Replacing residues in a minibinder against an archaeal DUF6036 protein

The target, a DUF6036 domain-containing protein from a Euryarchaeota archaeon: MEEDLLNLLKLLREKRVKYAVHDGFAVGYYSEPRATRDVDLIVLAKDIPRVQKLLPEMYREGERYVLEMTPLYVEIWEASSDHDLLSLKRRKAKRVMIGEEETVVYLLSPEDLIIKKLDRFSYKDRIDIRAILDSVKVNTEYIRRWVVLRRDLMRRWKEVAEDTARIDRERREKGFL

The starting minibinder: SKRIIKRAERLIKRAAKLLKKENSSLLKRIYDIYMEYRNAEKNGEPASLSDTAISLLFSQIEAYLERLEAKQ

Predicted structure:
Amino acid sequence: MEEDLLNLLKLLREKRVKYAVHDGFAVGYYSEPRATRDVDLIVLAKDIPRVQKLLPEMYREGERYVLEMTPLYVEIWEASSDHDLLSLKRRKAKRVMIGEEETVVYLLSPEDLIIKKLDRFSYKDRIDIRAILDSVKVNTEYIRRWVVLRRDLMRRWKEVAEDTARIDRERREKGFL
Amino acid sequence: SKRIIKRAERLIKRAAKLLKKENSSLLKRIYDIYMEYRNAEKNGEPASLSDTAISLLFSQIEAYLERLEAKQ
């Protein structure tokens, strides 16, 4: 069971399928550790048919593909936007223990993870962005180059900065009260 | 598994050196997981926790501790 995730990631590397982990595990890796029940990958859209042949048990569910690896499951999303494609090129290789074996796992960069979350911007995404910004140094100029392309992204980026400052101020005030 | 127990033991030592406080929530979390696996092994039973999920969590903890070590 635990070997299934390890075997999947090794298979993708062996078959030269480019992937990057995003969402929950990547956030926990760059920020405060958190339990994960699933592993989220992005894969080049052109490689999905090949992955399907390699993994006949993979099934489509809405906009994603699912592999059940009880007690975890893996969600695979198609990388199709310009940002998705660049994110895969900029992915970070990390040594991660899975089960009893150390292997290389590819994660989205912290910057690209933030940009993807600004695009979705759920309440949880907002919390995740703040957690990353509090935990690792990020290239804010690179983030700005992407967010200026859309007014809503620029607004959301500013809101995250304001939320962080307000929350930090409130924490300081409570600590003095 | 025995590997998770050994990994937890190493993480406890590493975290204790870096955090200087025994009651940090992270140190307690690692210790609670360690005890869960240790007790399961003692009873000859599989742990109630997912080995893969815990392994992934421990990888995140190792990354976190590496960042703290880099600040020293």

The binder lays its third helix across target Phe25, Tyr29 and Pro33, while its first helix meets the target stretch from Met97 to Glu100. Nothing here has been made or tested, so all structures and binding effects are predictions. Each mutant derives from the working design, the best so far, and is compared with it.

The first mutant has phenylalanine in place of Leu56, which packs against target Leu5 and Phe25. In the model, this appears to impair binding. No reliable pose emerges, though a rigid ring may fit poorly here.

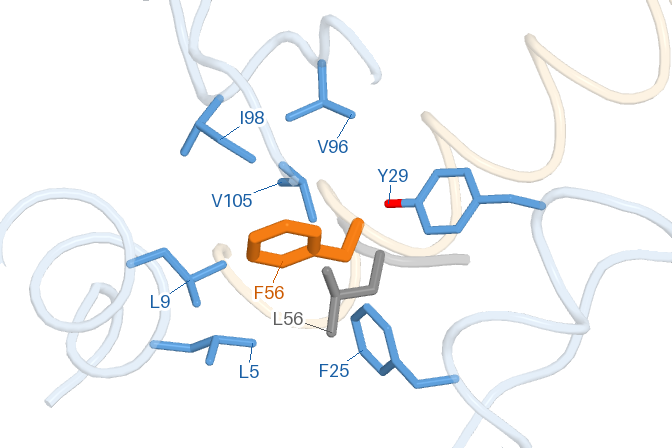
Phenylalanine in place of Leu56 near target Leu5 and Phe25, with the old side chain gray, the new one orange and target residues blue. Throughout, dashed lines are the polar contacts of just the one model drawn; some don't hold up in repeat predictions, and the text doesn't count them.

Next comes tyrosine in place of the same Leu56. Following this replacement, the complex shows greatly impaired predicted binding. The pose is again uncertain, but tyrosine plausibly adds the cost of burying a hydroxyl to that of a ring.

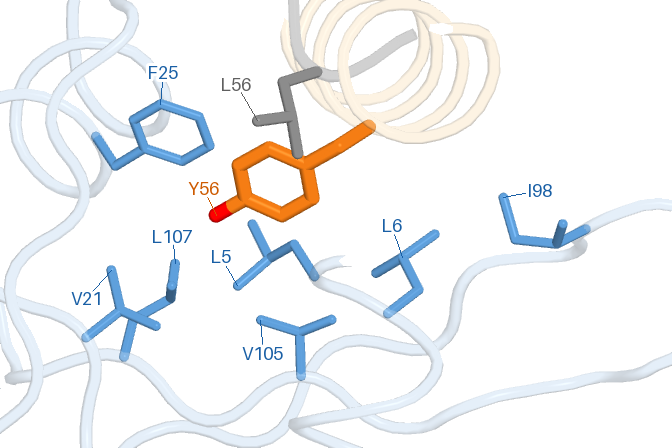
Tyrosine in place of Leu56, near target Leu5, Phe25 and Ile98.

Another mutant has glutamate in place of both Asp51 and Gln60, and leucine in place of Glu62. Asp51 sits against the like-charged target Glu2, Gln60 hydrogen-bonds to the backbone of target Phe25 and Arg34, and Glu62 grazes target Met97. Relative to the working design, the set is predicted to strongly disfavor complex formation. No dependable pose results. One suspect is Glu60, which cannot donate hydrogen bonds as glutamine does.

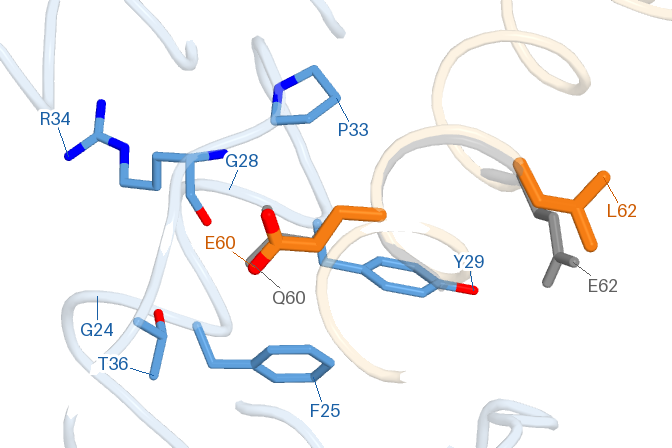
Glutamate in place of Gln60 and leucine in place of Glu62, laid onto the earlier pose near target Phe25, Pro33 and Arg34.

Now take glutamate in place of Arg7, alanine in place of Tyr64 and lysine in place of Arg67. The original residues touch target Met97, Pro33 and the backbone from Tyr29 to Ser31, respectively. Should these replacements be made, recognition is expected to deteriorate sharply. The model cannot place this binder with confidence, and the replacements cannot be judged separately.

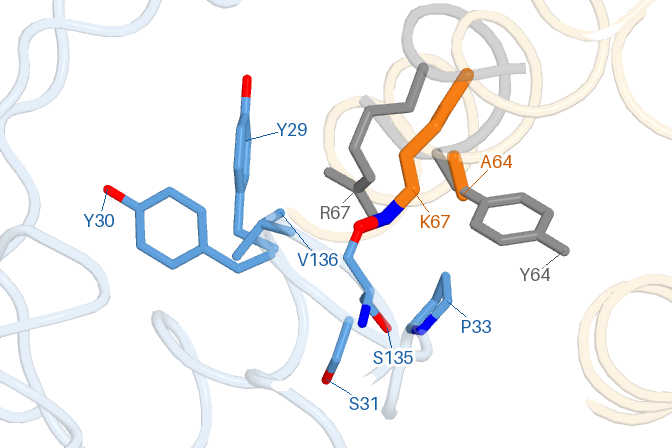
Lysine in place of Arg67 and alanine in place of Tyr64, near target Tyr30, Ser31 and Pro33.

The next mutant has only phenylalanine in place of Arg7, the first-helix residue against target Met97. The binder bearing it far outperforms the working design in predicted binding and takes over that role. Phe7 keeps the contact, and an aromatic ring probably suits methionine's nonpolar side chain better than a charged group does. Binder Arg3 trades its salt bridge with target Glu100 for a hydrogen bond to that residue's backbone, and binder Ser1 also bonds to Glu100.

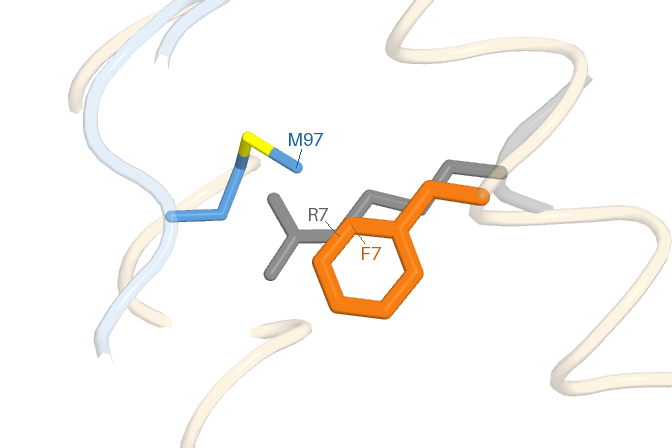
Phenylalanine in place of Arg7, beside target Met97.

Consider isoleucine in place of Leu26, a second-helix residue with no steady target contact. What this does to predicted binding is essentially nothing, so it is set aside. Ile26 only brushes target Pro33, presumably too lightly to matter.

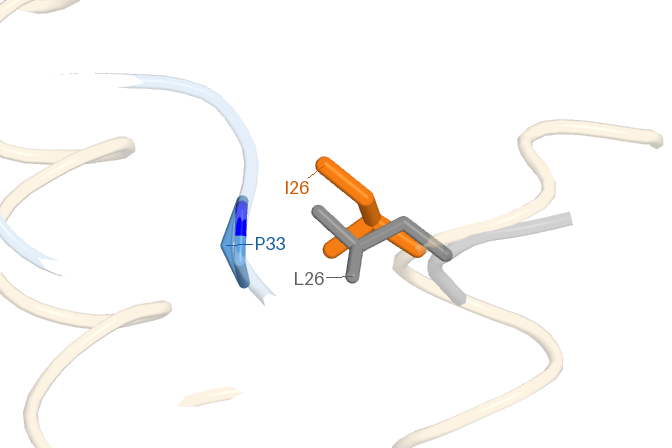
Isoleucine in place of Leu26, near target Pro33.

That replacement returns with glutamine in place of loop residue Glu22, which also lacks steady contact, and threonine in place of Ser59. In the third helix, Ser59 packs on target Val96 and hydrogen-bonds to the Met97 backbone. The set appears to have no real effect on modelled binding and is not kept. Thr59 preserves both contacts and reaches target Tyr29, but binder Leu56 loses target Leu5, perhaps offsetting the gain.

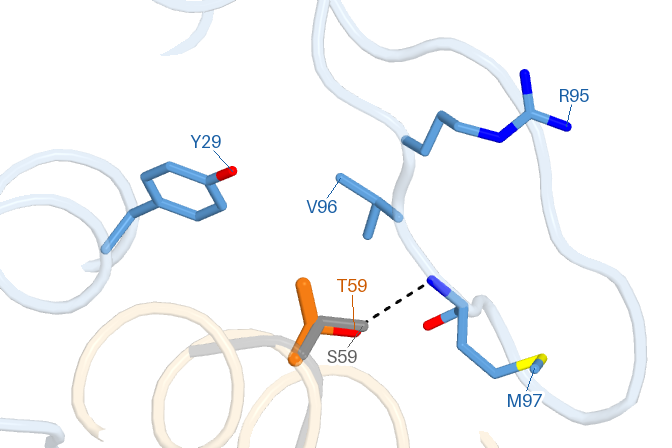
Threonine in place of Ser59, near target Tyr29, Val96 and Met97.

Threonine in place of Ser59 is then combined with valine in place of both Ile33, which has no steady contact, and Thr52, which packs on target Leu5. Following these replacements, predicted binding is about unchanged, and the working design stays. Thr59 behaves as before, while Val52 moves to target Ile98, apparently an even exchange of nonpolar partners.

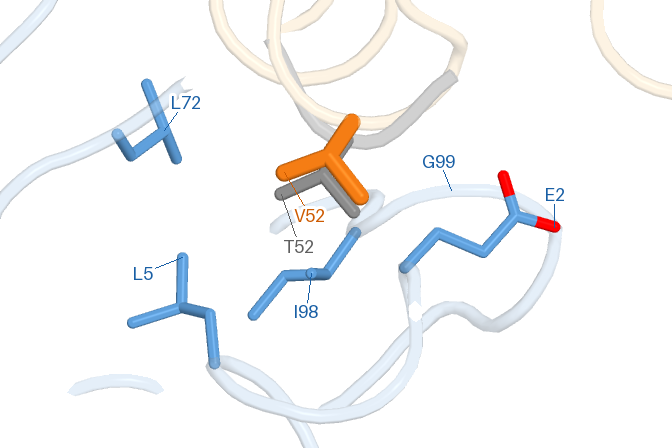
Valine in place of Thr52, near target Leu5 and Ile98.

Another mutant has arginine in place of Ser1, tyrosine in place of Ile61 and serine in place of Arg67. Ser1 bonds to target Glu100, Ile61 rests on target Pro33, and Arg67 bonds to the target backbone from Tyr29 to Ser31. Relative to the working design, the set seems to strongly disfavor complex formation in the model. Tyr61 still meets Pro33, but Arg1 and Ser67 scarcely touch the target. The lost hydrogen bonds are a likely cause, serine being too short to span arginine's distance.

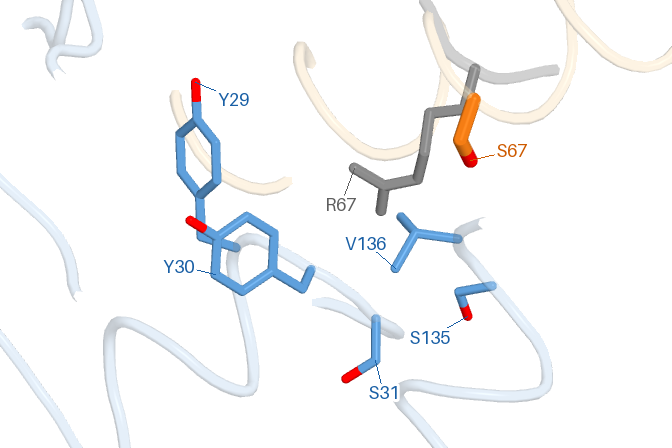
Serine in place of Arg67, near target Tyr29, Tyr30, Ser31 and Ser135.

Next, threonine in place of Ser59 accompanies leucine in place of both Tyr34 and Glu41, second-helix residues without steady target contacts. Should these replacements be made, recognition is predicted to improve, and this mutant becomes the working design. Thr59 again reaches target Tyr29, and binder Ile4 gains contacts with target Gly99 and Glu100. Neither leucine engages the target, although leucine's preference for helices might steady the fold. No single replacement can be credited, especially as the earlier Thr59 mutants show no predicted gain.

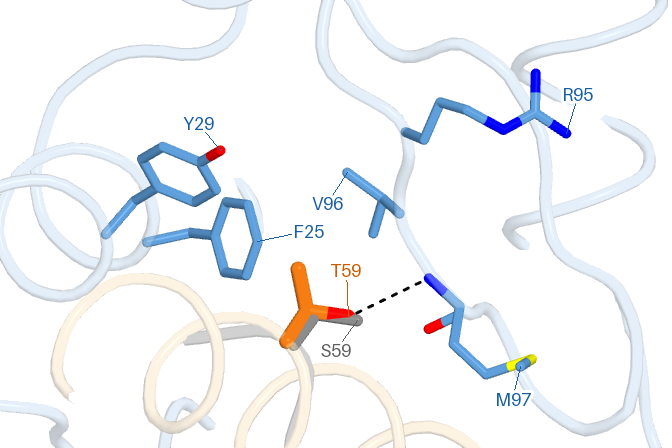
Threonine in place of Ser59, near target Phe25, Tyr29, Val96 and Met97.

Now comes leucine in place of Thr59, which lies against target Tyr29 and Val96 and bonds to the Met97 backbone. The binder bearing it falls far below the working design in predicted binding. Leu59 adds packing on target Phe25 but loses the hydrogen bond, and binder Ile4 lets go of the target. The position seems to need the small size and hydroxyl that serine and threonine share.

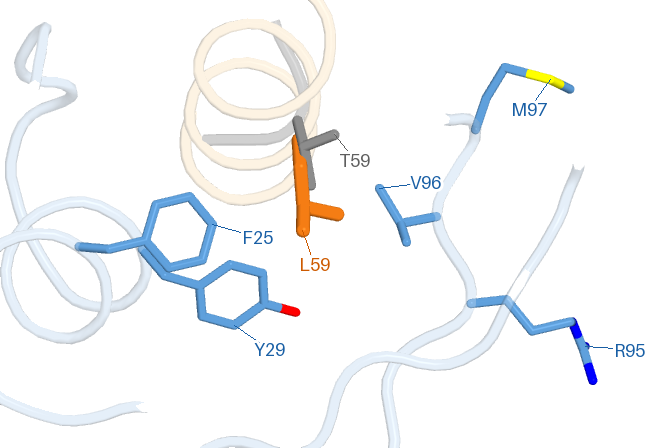
Leucine in place of Thr59, near target Phe25, Tyr29 and Met97.

Take serine in place of Arg3, which packs and hydrogen-bonds at target Glu100. This does essentially nothing to computed binding and is not retained. Ser3 keeps the packing and the bond made by its own backbone, suggesting that the long side chain is dispensable.

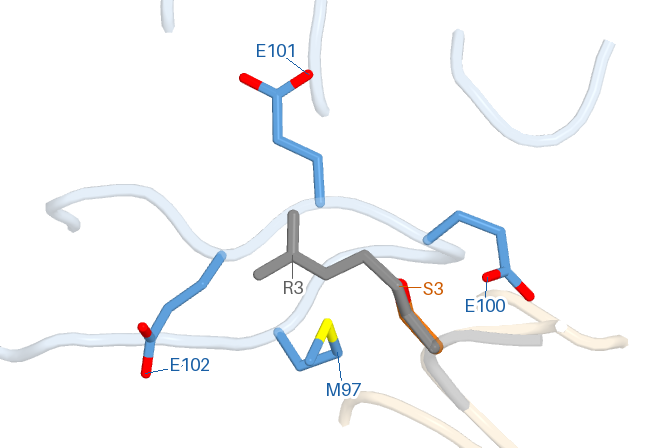
Serine in place of Arg3, near target Met97 and Glu100.

Another mutant has lysine in place of Ile4, glutamate in place of Arg29 and threonine in place of Ser55. Ile4 meets target Gly99 and Glu100, Arg29 rests on target Phe176, and Ser55 bonds to the backbone of target Met97 and Gly99. The set appears to impair modelled binding severely. Lys4 loses a backbone bond to Glu100, Glu29 has no steady contact, and Thr55 loses Met97. Any of these could contribute.

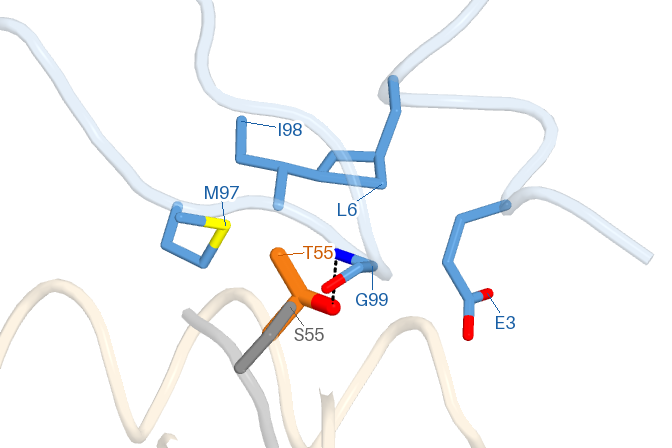
Threonine in place of Ser55, near target Met97, Ile98 and Gly99.

Then come glycine in place of Leu49, tyrosine in place of Ser50 and arginine in place of Ile61, whose original side chains touch target Ala35, Pro71 and Pro33, respectively. Following these replacements, the complex shows greatly impaired predicted binding. The pose shifts: Tyr50 packs on target Thr70 and Pro71, but Gly49 and Arg61 make only glancing contact, and binder Arg29 nears the like-charged target Arg37. Lost nonpolar packing may be responsible.

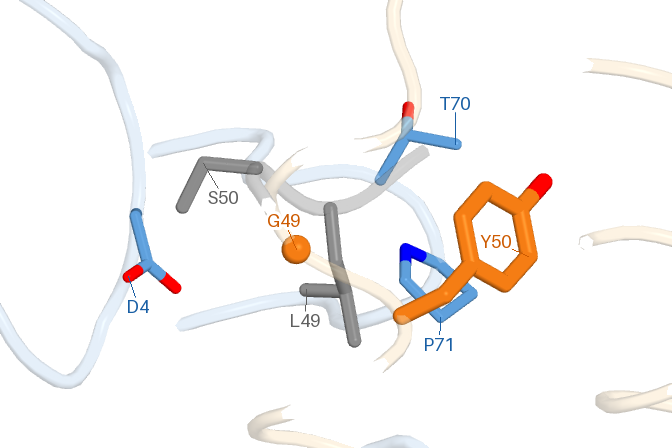
Tyrosine in place of Ser50 and glycine in place of Leu49 near target Asp4, Thr70 and Pro71, with the old binder laid onto the new pose.

Consider glutamine in place of Tyr64, which rests on target Pro33. Relative to the working design, this seems to leave predicted complex formation unaffected, and it is not adopted. Gln64 still packs on the proline, so a ring appears unnecessary here.

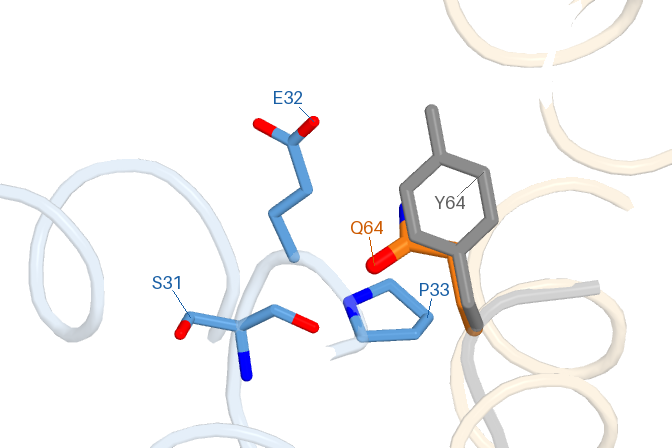
Glutamine in place of Tyr64, near target Ser31, Glu32 and Pro33.

The best design overall carries Phe7, Leu34, Leu41 and Thr59, and is predicted to bind far better than the start: SKRIIKFAERLIKRAAKLLKKENSSLLKRIYDILMEYRNALKNGEPASLSDTAISLLFTQIEAYLERLEAKQ

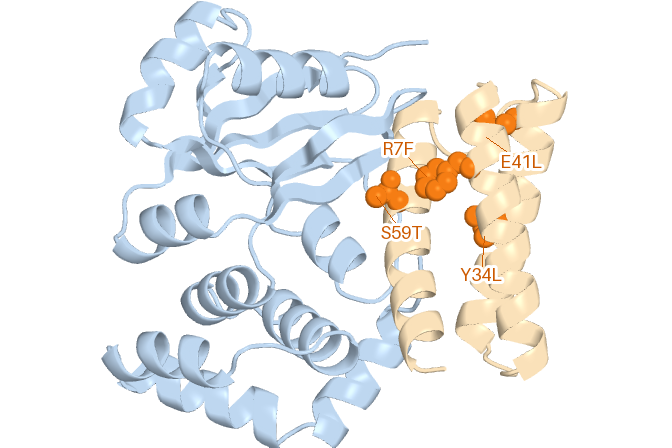
The final complex, with the target pale blue, the binder pale orange and side chains that differ from the start as orange spheres.

For this target, the predictions favor a binder with phenylalanine at position 7 against target Met97, leucine rather than an aromatic ring at 56 against target Leu5 and Phe25, and a small hydroxyl side chain rather than leucine at 59. They also support keeping binder Ser55, Gln60 and Arg67, which hydrogen-bond to the target's backbone, and the nonpolar Leu49 and Ile61, although these were replaced only in combinations. Binder positions 3, 26 and 64 tolerate the alternatives tried. The changes to avoid appear to be those that crowd the third helix's contact face or give up its hydrogen bonds to the target's backbone.